Client: The target is protein GrpE from Rhodobacterales: MTDQNEQPMDDFLNDPLADQDEDAVLRLTAERDEMRDKWMRALADAENSRKRADKDRRDAENYGGSRLARDLLPVHDALTRALDAATDEQRAAASALIEGVDLTLRELSNVFTKHGITVIRPELGEKFDPTFHEAMFEAPAPGTVAGEVIQVMDNGFRLHDRLLRPAKVGVSSTPAS

The starting binder is: GEELVVRMRLFEDRRNTYIIYVYYDPETGSYRMIVDHERDGEFIDSHEIDPGELSSDPAEMLYTVYEIYLEWRRSQ

In silico complex, binder last:
């Protein structure tokens, strides 16, 4: 106890109690700085968590239906194949039925578009794109060069920026001249 | 002799490839279809399939051959 030490200002520099007060200030300052660092880190973590939660919410809105969408793709395929298989005779003989199927496919496609689903429909002669196409086979084909789409077996589909299913294609293996 | 009219490489997965050869015999007007199986680039086995009548249109022929292959694969 140095309360008995009567001192002018200069005596604080050599006073053992003044040294203990300076050490306490240094410790408390270090503790405050440590708590400030922890607090700043917690704020950064909270902001990162908020940003992740916002992203997750947007992703759920855009992609929450992706399994249902994938399960509906065979229905789209079947309707497309039915229309593509219809001969001119069948179209003439059952025109109302064919129109009904065509309307159904258009309505399904409208629902897809409303939900951000777009079709990947490669054109013949288009360059194979492994991002959106799956090569089911390759074969030489007259009038083509290796890497060109020569058949489209199935259309592909995207949900916004996510691939639901690639287009299934046949690719030319004809050597370039 | 027989003429090779289709050579089609089917991609099954990273390790397995099937190669289809279709031969046309102008003397009989008939087709033969051979399916070779390779794994990791090595020949495994070969199967002969009767493709029946095929269109002379190249695009229709490729489509039909692919569909015959799919049917054969389901039966394996």
């Amino acid at each position: 106890m140095t309360d008995q030490n009567e001192q002018p200002m200069d005596d604080f520099l050599n006073d053992p109690l003044a040294d203990q007060d300076e050490d306490a200030v240094l410790r408390l300052t270090a503790e405050r700085d440590e708590m400030r660092d922890k607090w700043m880190r917690a704020l950064a973590d909270a902001e990162n968590s908020r940003k992740r939660a916002d992203k997750d919410r947007r992703d759920a809105e855009n992609y929450g239906g992706s399994r249902l969408a994938r399960d509906l793709l065979p229905v789209h395929d079947a309707l497309t194949r039915a229309l593509d298989a219809a001969t001119d005779e069948q179209r003439a003989a059952a025109s109302a039925l064919i129109e009904g199927v065509d309307l159904t496919l258009r309505e399904l496609s409208n629902v897809f578009t409303k939900h951000g689903i777009t079709v990947i429909r490669p054109e013949l002669g288009e360059k194979f794109d492994p991002t959106f196409h799956e090569a089911m086979f390759e074969a030489p084909a007259p009038g083509t060069v290796a890497g060109e789409v020569i058949q489209v077996m199935d259309n592909g589909f995207r949900l916004h920026d996510r691939l639901l299913r690639p287009a299934k294609v046949g690719v030319s293996s004809t050597p370039a001249s | 002799g027989e003429e090779l009219v289709v050579r089609m490489r089917l991609f099954e997965d990273r390790r397995n490839t099937y190669i289809i050869y279709v031969y046309y015999d102008p003397e009989t007007g008939s087709y033969r279809m051979i399916v070779d199986h390779e794994r990791d680039g090595e020949f495994i086995d070969s199967h002969e399939i009767d493709p029946g009548e095929l269109s002379s249109d190249p695009a229709e022929m490729l489509y039909t051959v692919y569909e015959i292959y799919l049917e054969w694969r389901r039966s394996q």

Consultant: All structures and effects here come from comparing computer predictions, and none is measured.

Client: What do the binder replacements L10V and Y63R do?

Consultant: L10 is on strand 1 and Y63 on helix 1. Their contacts are unknown, since the starting binder cannot be placed reliably on the target. Computed binding goes up sharply, and this mutant becomes the reference, the design that subsequent replacements build on. V10 grazes target M136 and F137, while R63 rests against target Q151. Valine may favor the strand, and arginine may suit a polar neighbor, but their effects cannot be separated.

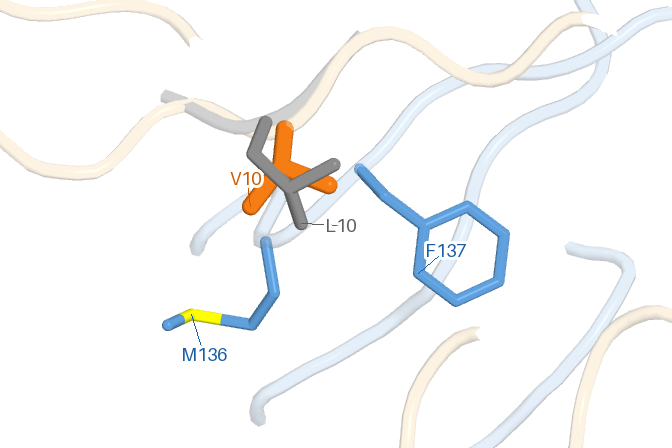
Binder L10V beside target M136 and F137, with the old side chain gray, the new one orange and target residues blue. These views use one predicted model apiece and draw its polar contacts as dashes; some don't hold up in repeat predictions, and the text doesn't count them.

Client: What about M8H?

Consultant: Binder M8, on strand 1, lies against target F137 and A139. Histidine is predicted to weaken binding greatly, so M8 stays. The mutant has no dependable bound arrangement, perhaps because a rigid, polar ring suits this hydrophobic patch poorly.

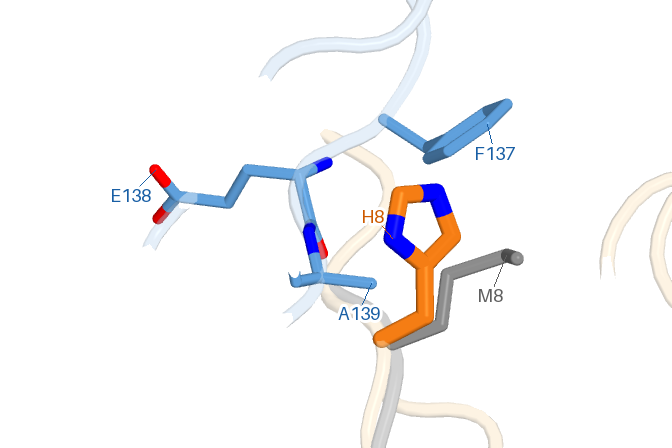
Binder M8H, overlaid on the reference pose, with target F137, E138 and A139.

Client: And R7E?

Consultant: Binder R7, also on strand 1, only brushes target E138, A139 and P140. The modelled interaction gets stronger, making this the new reference. E7 keeps the same marginal contacts, so they do not explain the gain.

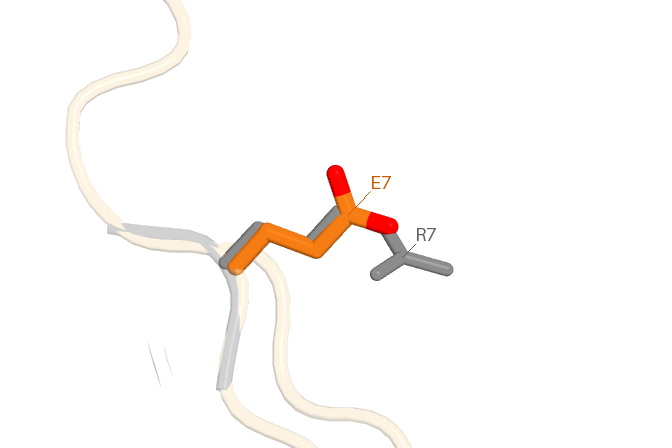
Binder R7E, with no target residue close enough to draw.

Client: How does F11Y fare?

Consultant: Binder F11, on strand 1, touches target A135, F137 and E138, and its backbone hydrogen-bonds to that of target M136. Computed binding goes down, and F11 is retained. Tyrosine keeps the backbone bond and adds a hydrogen bond to E138, but loses the A135 contact. The new bond may not repay the cost of stripping water from the polar groups.

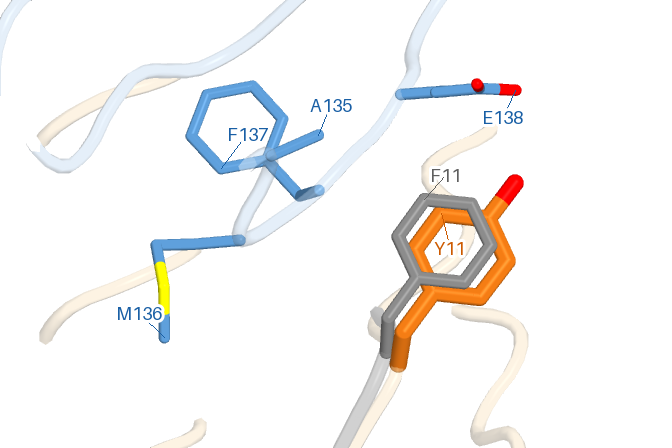
Binder F11Y with target A135, M136, F137 and E138.

Client: What happens with T17I, Y24E, A59L and Y66F together?

Consultant: Binder T17 and Y24, on strand 2, make no lasting contact with the target. On helix 1, A59 has a backbone hydrogen bond to target Q151, and Y66 leans on target F137 and M153. The combination is predicted to be beneficial, and all four replacements enter the reference. L59 now sits against target I150 instead of bonding to Q151, F66 keeps tyrosine's partners, and I17 and E24 remain off the interface. Hydrophobic contact between leucine and isoleucine is a plausible contributor, though this mutant does not isolate it.

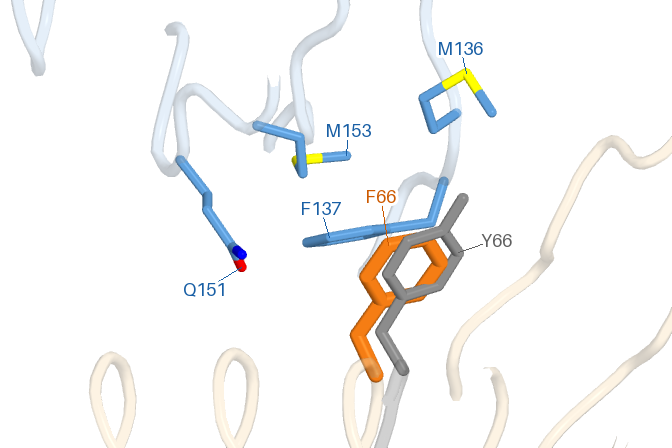
Binder Y66F with target M136, F137, Q151 and M153.

Client: What does F66W do?

Consultant: Binder F66 meets target F137 and M153. Tryptophan is predicted to be neutral, so the reference keeps F66. The larger ring holds both contacts and also reaches target M136, which suggests there is spare room but little reward for filling it.

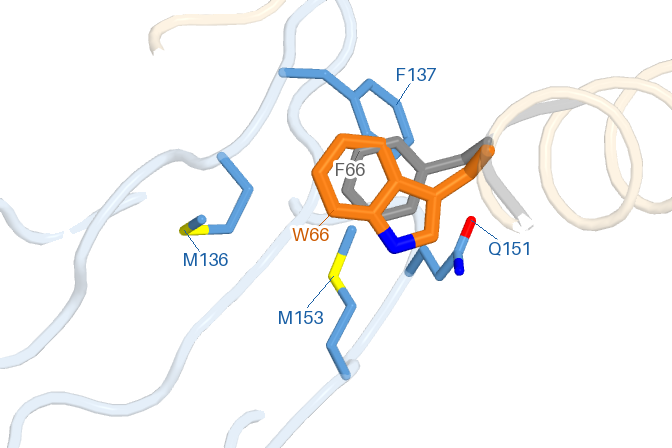
Binder F66W with target M136, F137, Q151 and M153.

Client: And M8W?

Consultant: This replaces the binder methionine lying on target F137 and A139. The modelled interaction gets much weaker, and M8 is kept. No trustworthy pose emerges. Since histidine behaves similarly, the site probably prefers a slim, flexible hydrophobic chain to a ring.

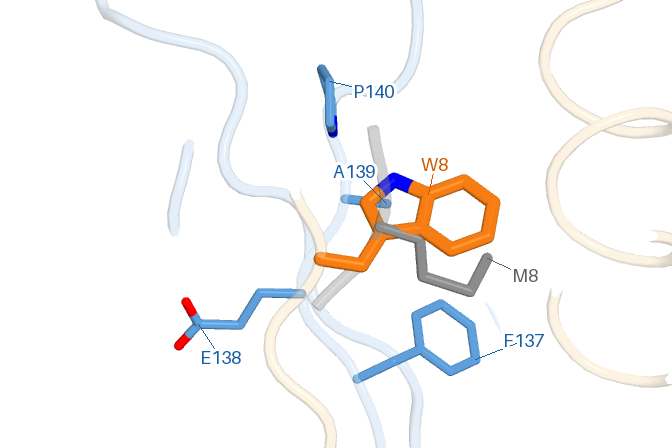
Binder M8W with target F137, E138, A139 and P140.

Client: How about E7L with R9M?

Consultant: Binder E7 skims target E138, A139 and P140. R9, on the same strand, lies along E138 and pairs with it backbone to backbone. The pair is predicted to be strongly deleterious, and neither is adopted. The binder's placement becomes uncertain. Losing arginine's positive charge beside the acidic E138 could matter, as could making the strand greasier, but neither replacement can be blamed individually.

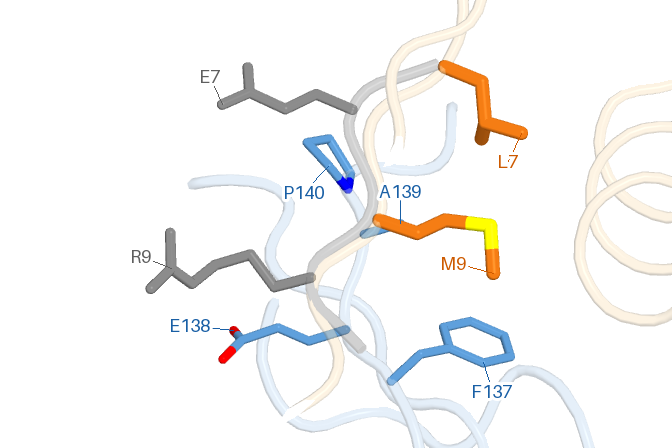
Binder R9M and E7L, overlaid on the reference pose, with target F137, E138, A139 and P140.

Client: What does R9K give?

Consultant: Binder R9 has both close contact and a backbone hydrogen bond with target E138. Computed binding is essentially unchanged, so R9 remains. Lysine preserves the bond without the packing. That packing therefore seems dispensable, at least while the positive charge is present.

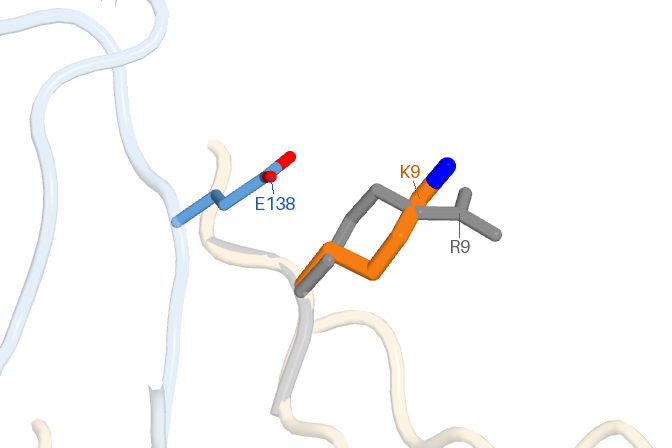
Binder R9K with target E138.

Client: What about combining M8I, R9H, F11L and F66V?

Consultant: Binder M8 covers target F137 and A139, and binder R9 pairs with target E138. Binder F11 bonds to target M136 and touches F137 and E138, while binder F66 meets target F137 and M153. Computed binding goes down steeply, and the reference stands. I8 and V66 keep their partners and both backbone bonds survive, but H9 and L11 lose their packing. Binder L62 gains contacts with target F137 and I150. Backbone pairing alone appears insufficient, and shorter side chains may cover the surface less well, though each one's share is unknown.

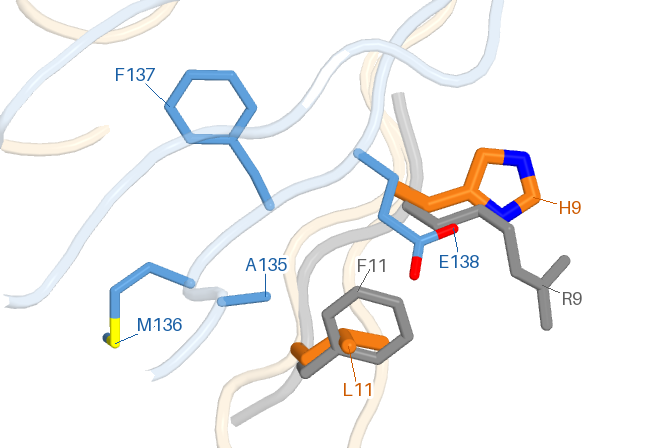
Binder F11L and R9H with target A135, M136, F137 and E138.

Client: And E53P with F66Y?

Consultant: Binder E53 sits in a loop with no regular target partner, while F66 rests on target F137 and M153. The modelled interaction stays about as strong, and neither replacement is carried forward. P53 is also off the interface, and Y66 has the same partners as phenylalanine. The hydroxyl seems tolerated, which suggests Y66F contributed little to the earlier gain.

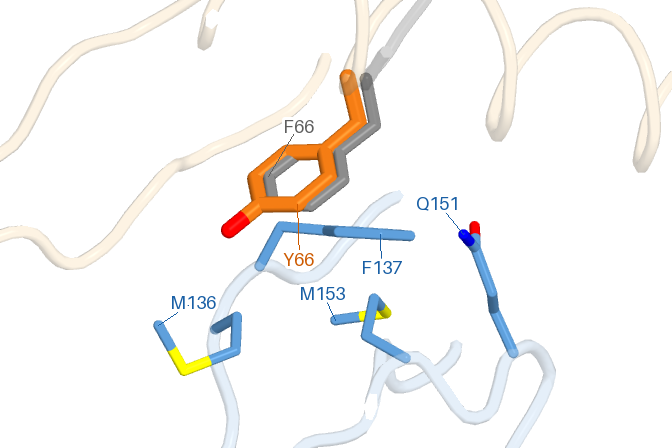
Binder F66Y with target M136, F137, Q151 and M153.

Client: What is the effect of D50E?

Consultant: Binder D50 is a loop residue without persistent target contact. The replacement is predicted to be neutral, leaving the reference as it is. E50 does not engage the target either, so a longer side chain of the same charge presumably changes little.

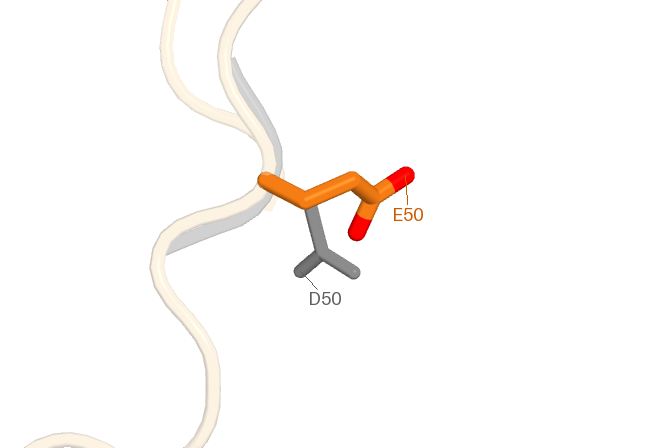
Binder D50E, with no target residue close enough to draw.

Client: How do V10R and L59F fare together?

Consultant: Binder V10 lightly touches target M136 and F137, and binder L59 contacts target I150. They are predicted to weaken binding and are left out. R10 lies against M136 and hydrogen-bonds to its backbone, F59 spreads over target A141, T144 and I150, and binder F66 reaches M136. However, binder F11 loses its backbone bond to M136 and its contact with F137. The bulkier residues may shift the binder, trading strand pairing for less useful contacts, and either could be responsible.

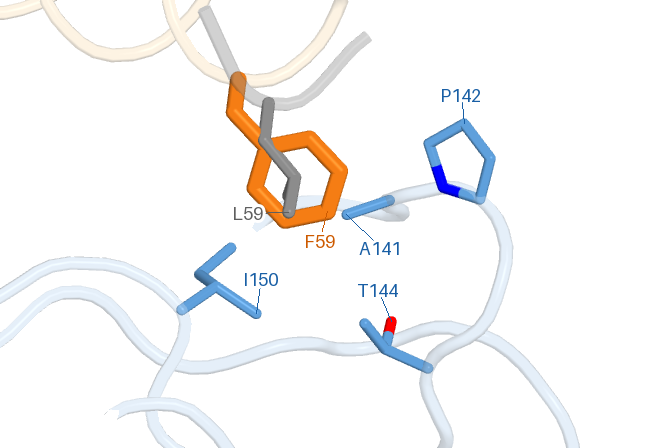
Binder L59F with target A141, P142, T144 and I150.

Client: What about R9Q with L59K?

Consultant: In the reference, binder R9 engages target E138, and binder L59 rests on target I150. The modelled interaction gets weaker, so both stay. Q9 retains only the backbone bond, while K59 leaves I150 and just grazes target P142 and T144. Binder F66 adds a contact with target M136. Lost charge near E138, lost hydrophobic contact with I150, or both could account for the decline.

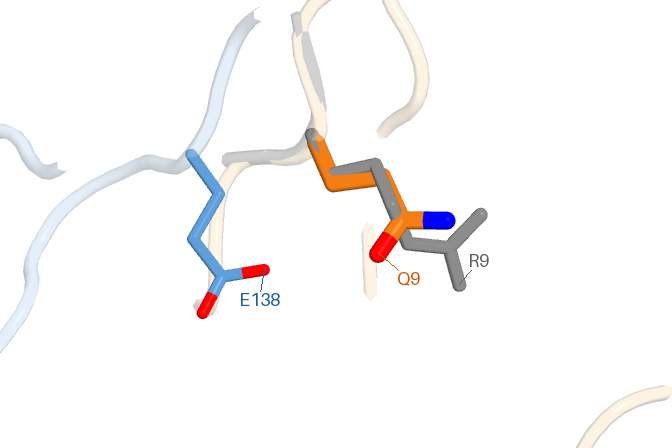
Binder R9Q with target E138.

Client: And D45S, E53P, F66Y and Y69W?

Consultant: Binder D45 on strand 4, E53 in its loop and Y69 on helix 1 have no stable target contacts, whereas F66 touches target F137 and M153. Computed binding holds about level, and the reference is unchanged. Y66 keeps those partners and adds target M136, while the other three stay clear of the interface. This fits a site that accepts several aromatic rings.

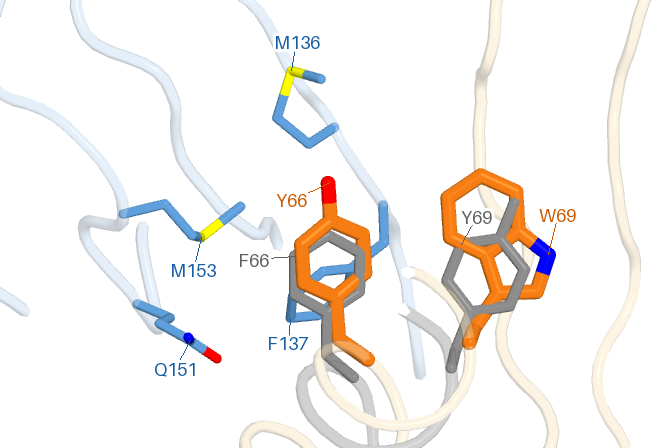
Binder F66Y and Y69W with target M136, F137, Q151 and M153.

Client: Which design ranks highest overall?

Consultant: The reference carrying R7E, L10V, T17I, Y24E, A59L, Y63R and Y66F. Its predicted binding is far stronger than the starting binder's, and its interface is modelled with confidence. Its sequence is: GEELVVEMRVFEDRRNIYIIYVYEDPETGSYRMIVDHERDGEFIDSHEIDPGELSSDPLEMLRTVFEIYLEWRRSQ

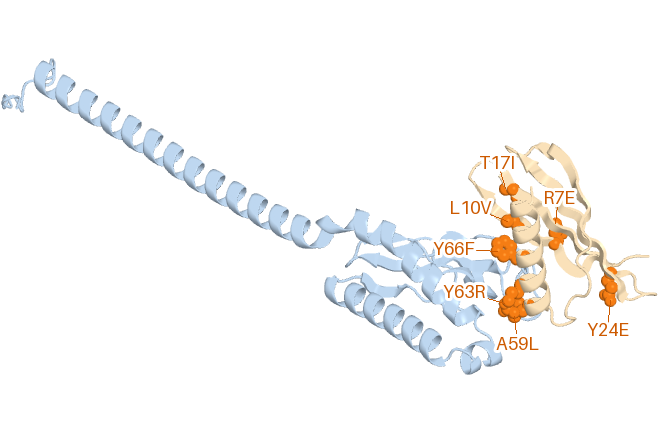
The whole final complex, with the target pale blue, the binder pale orange and side chains that differ from the start as orange spheres.

Client: What does this target want from a binder?

Consultant: The predictions favor a strand that pairs with the target's backbone, supported by a mostly hydrophobic helix face. On the strand, binder positions 9 and 11 hydrogen-bond to target E138 and M136, respectively. The preferred binder side chains are a flexible methionine at 8 against target F137 and A139, a positive arginine or lysine at 9, and phenylalanine at 11 over target F137 and E138. Glutamate is favored over arginine at binder position 7, for reasons the contacts leave open.

On the helix, binder P58, L59 and L62 provide nonpolar contacts with target P142, I150 and A139, respectively, and binder R63 meets target Q151. Binder position 66 accepts phenylalanine, tyrosine or tryptophan against target F137 and M153.

The predictions argue against histidine or tryptophan at binder position 8 and tyrosine at 11. With less certainty, because these come from combined replacements, they also disfavor uncharged residues at 9, arginine at 10, lysine or phenylalanine at 59, and shortening several interface side chains at once. Extra contacts alone do not ensure stronger computed binding, especially when strand pairing is lost.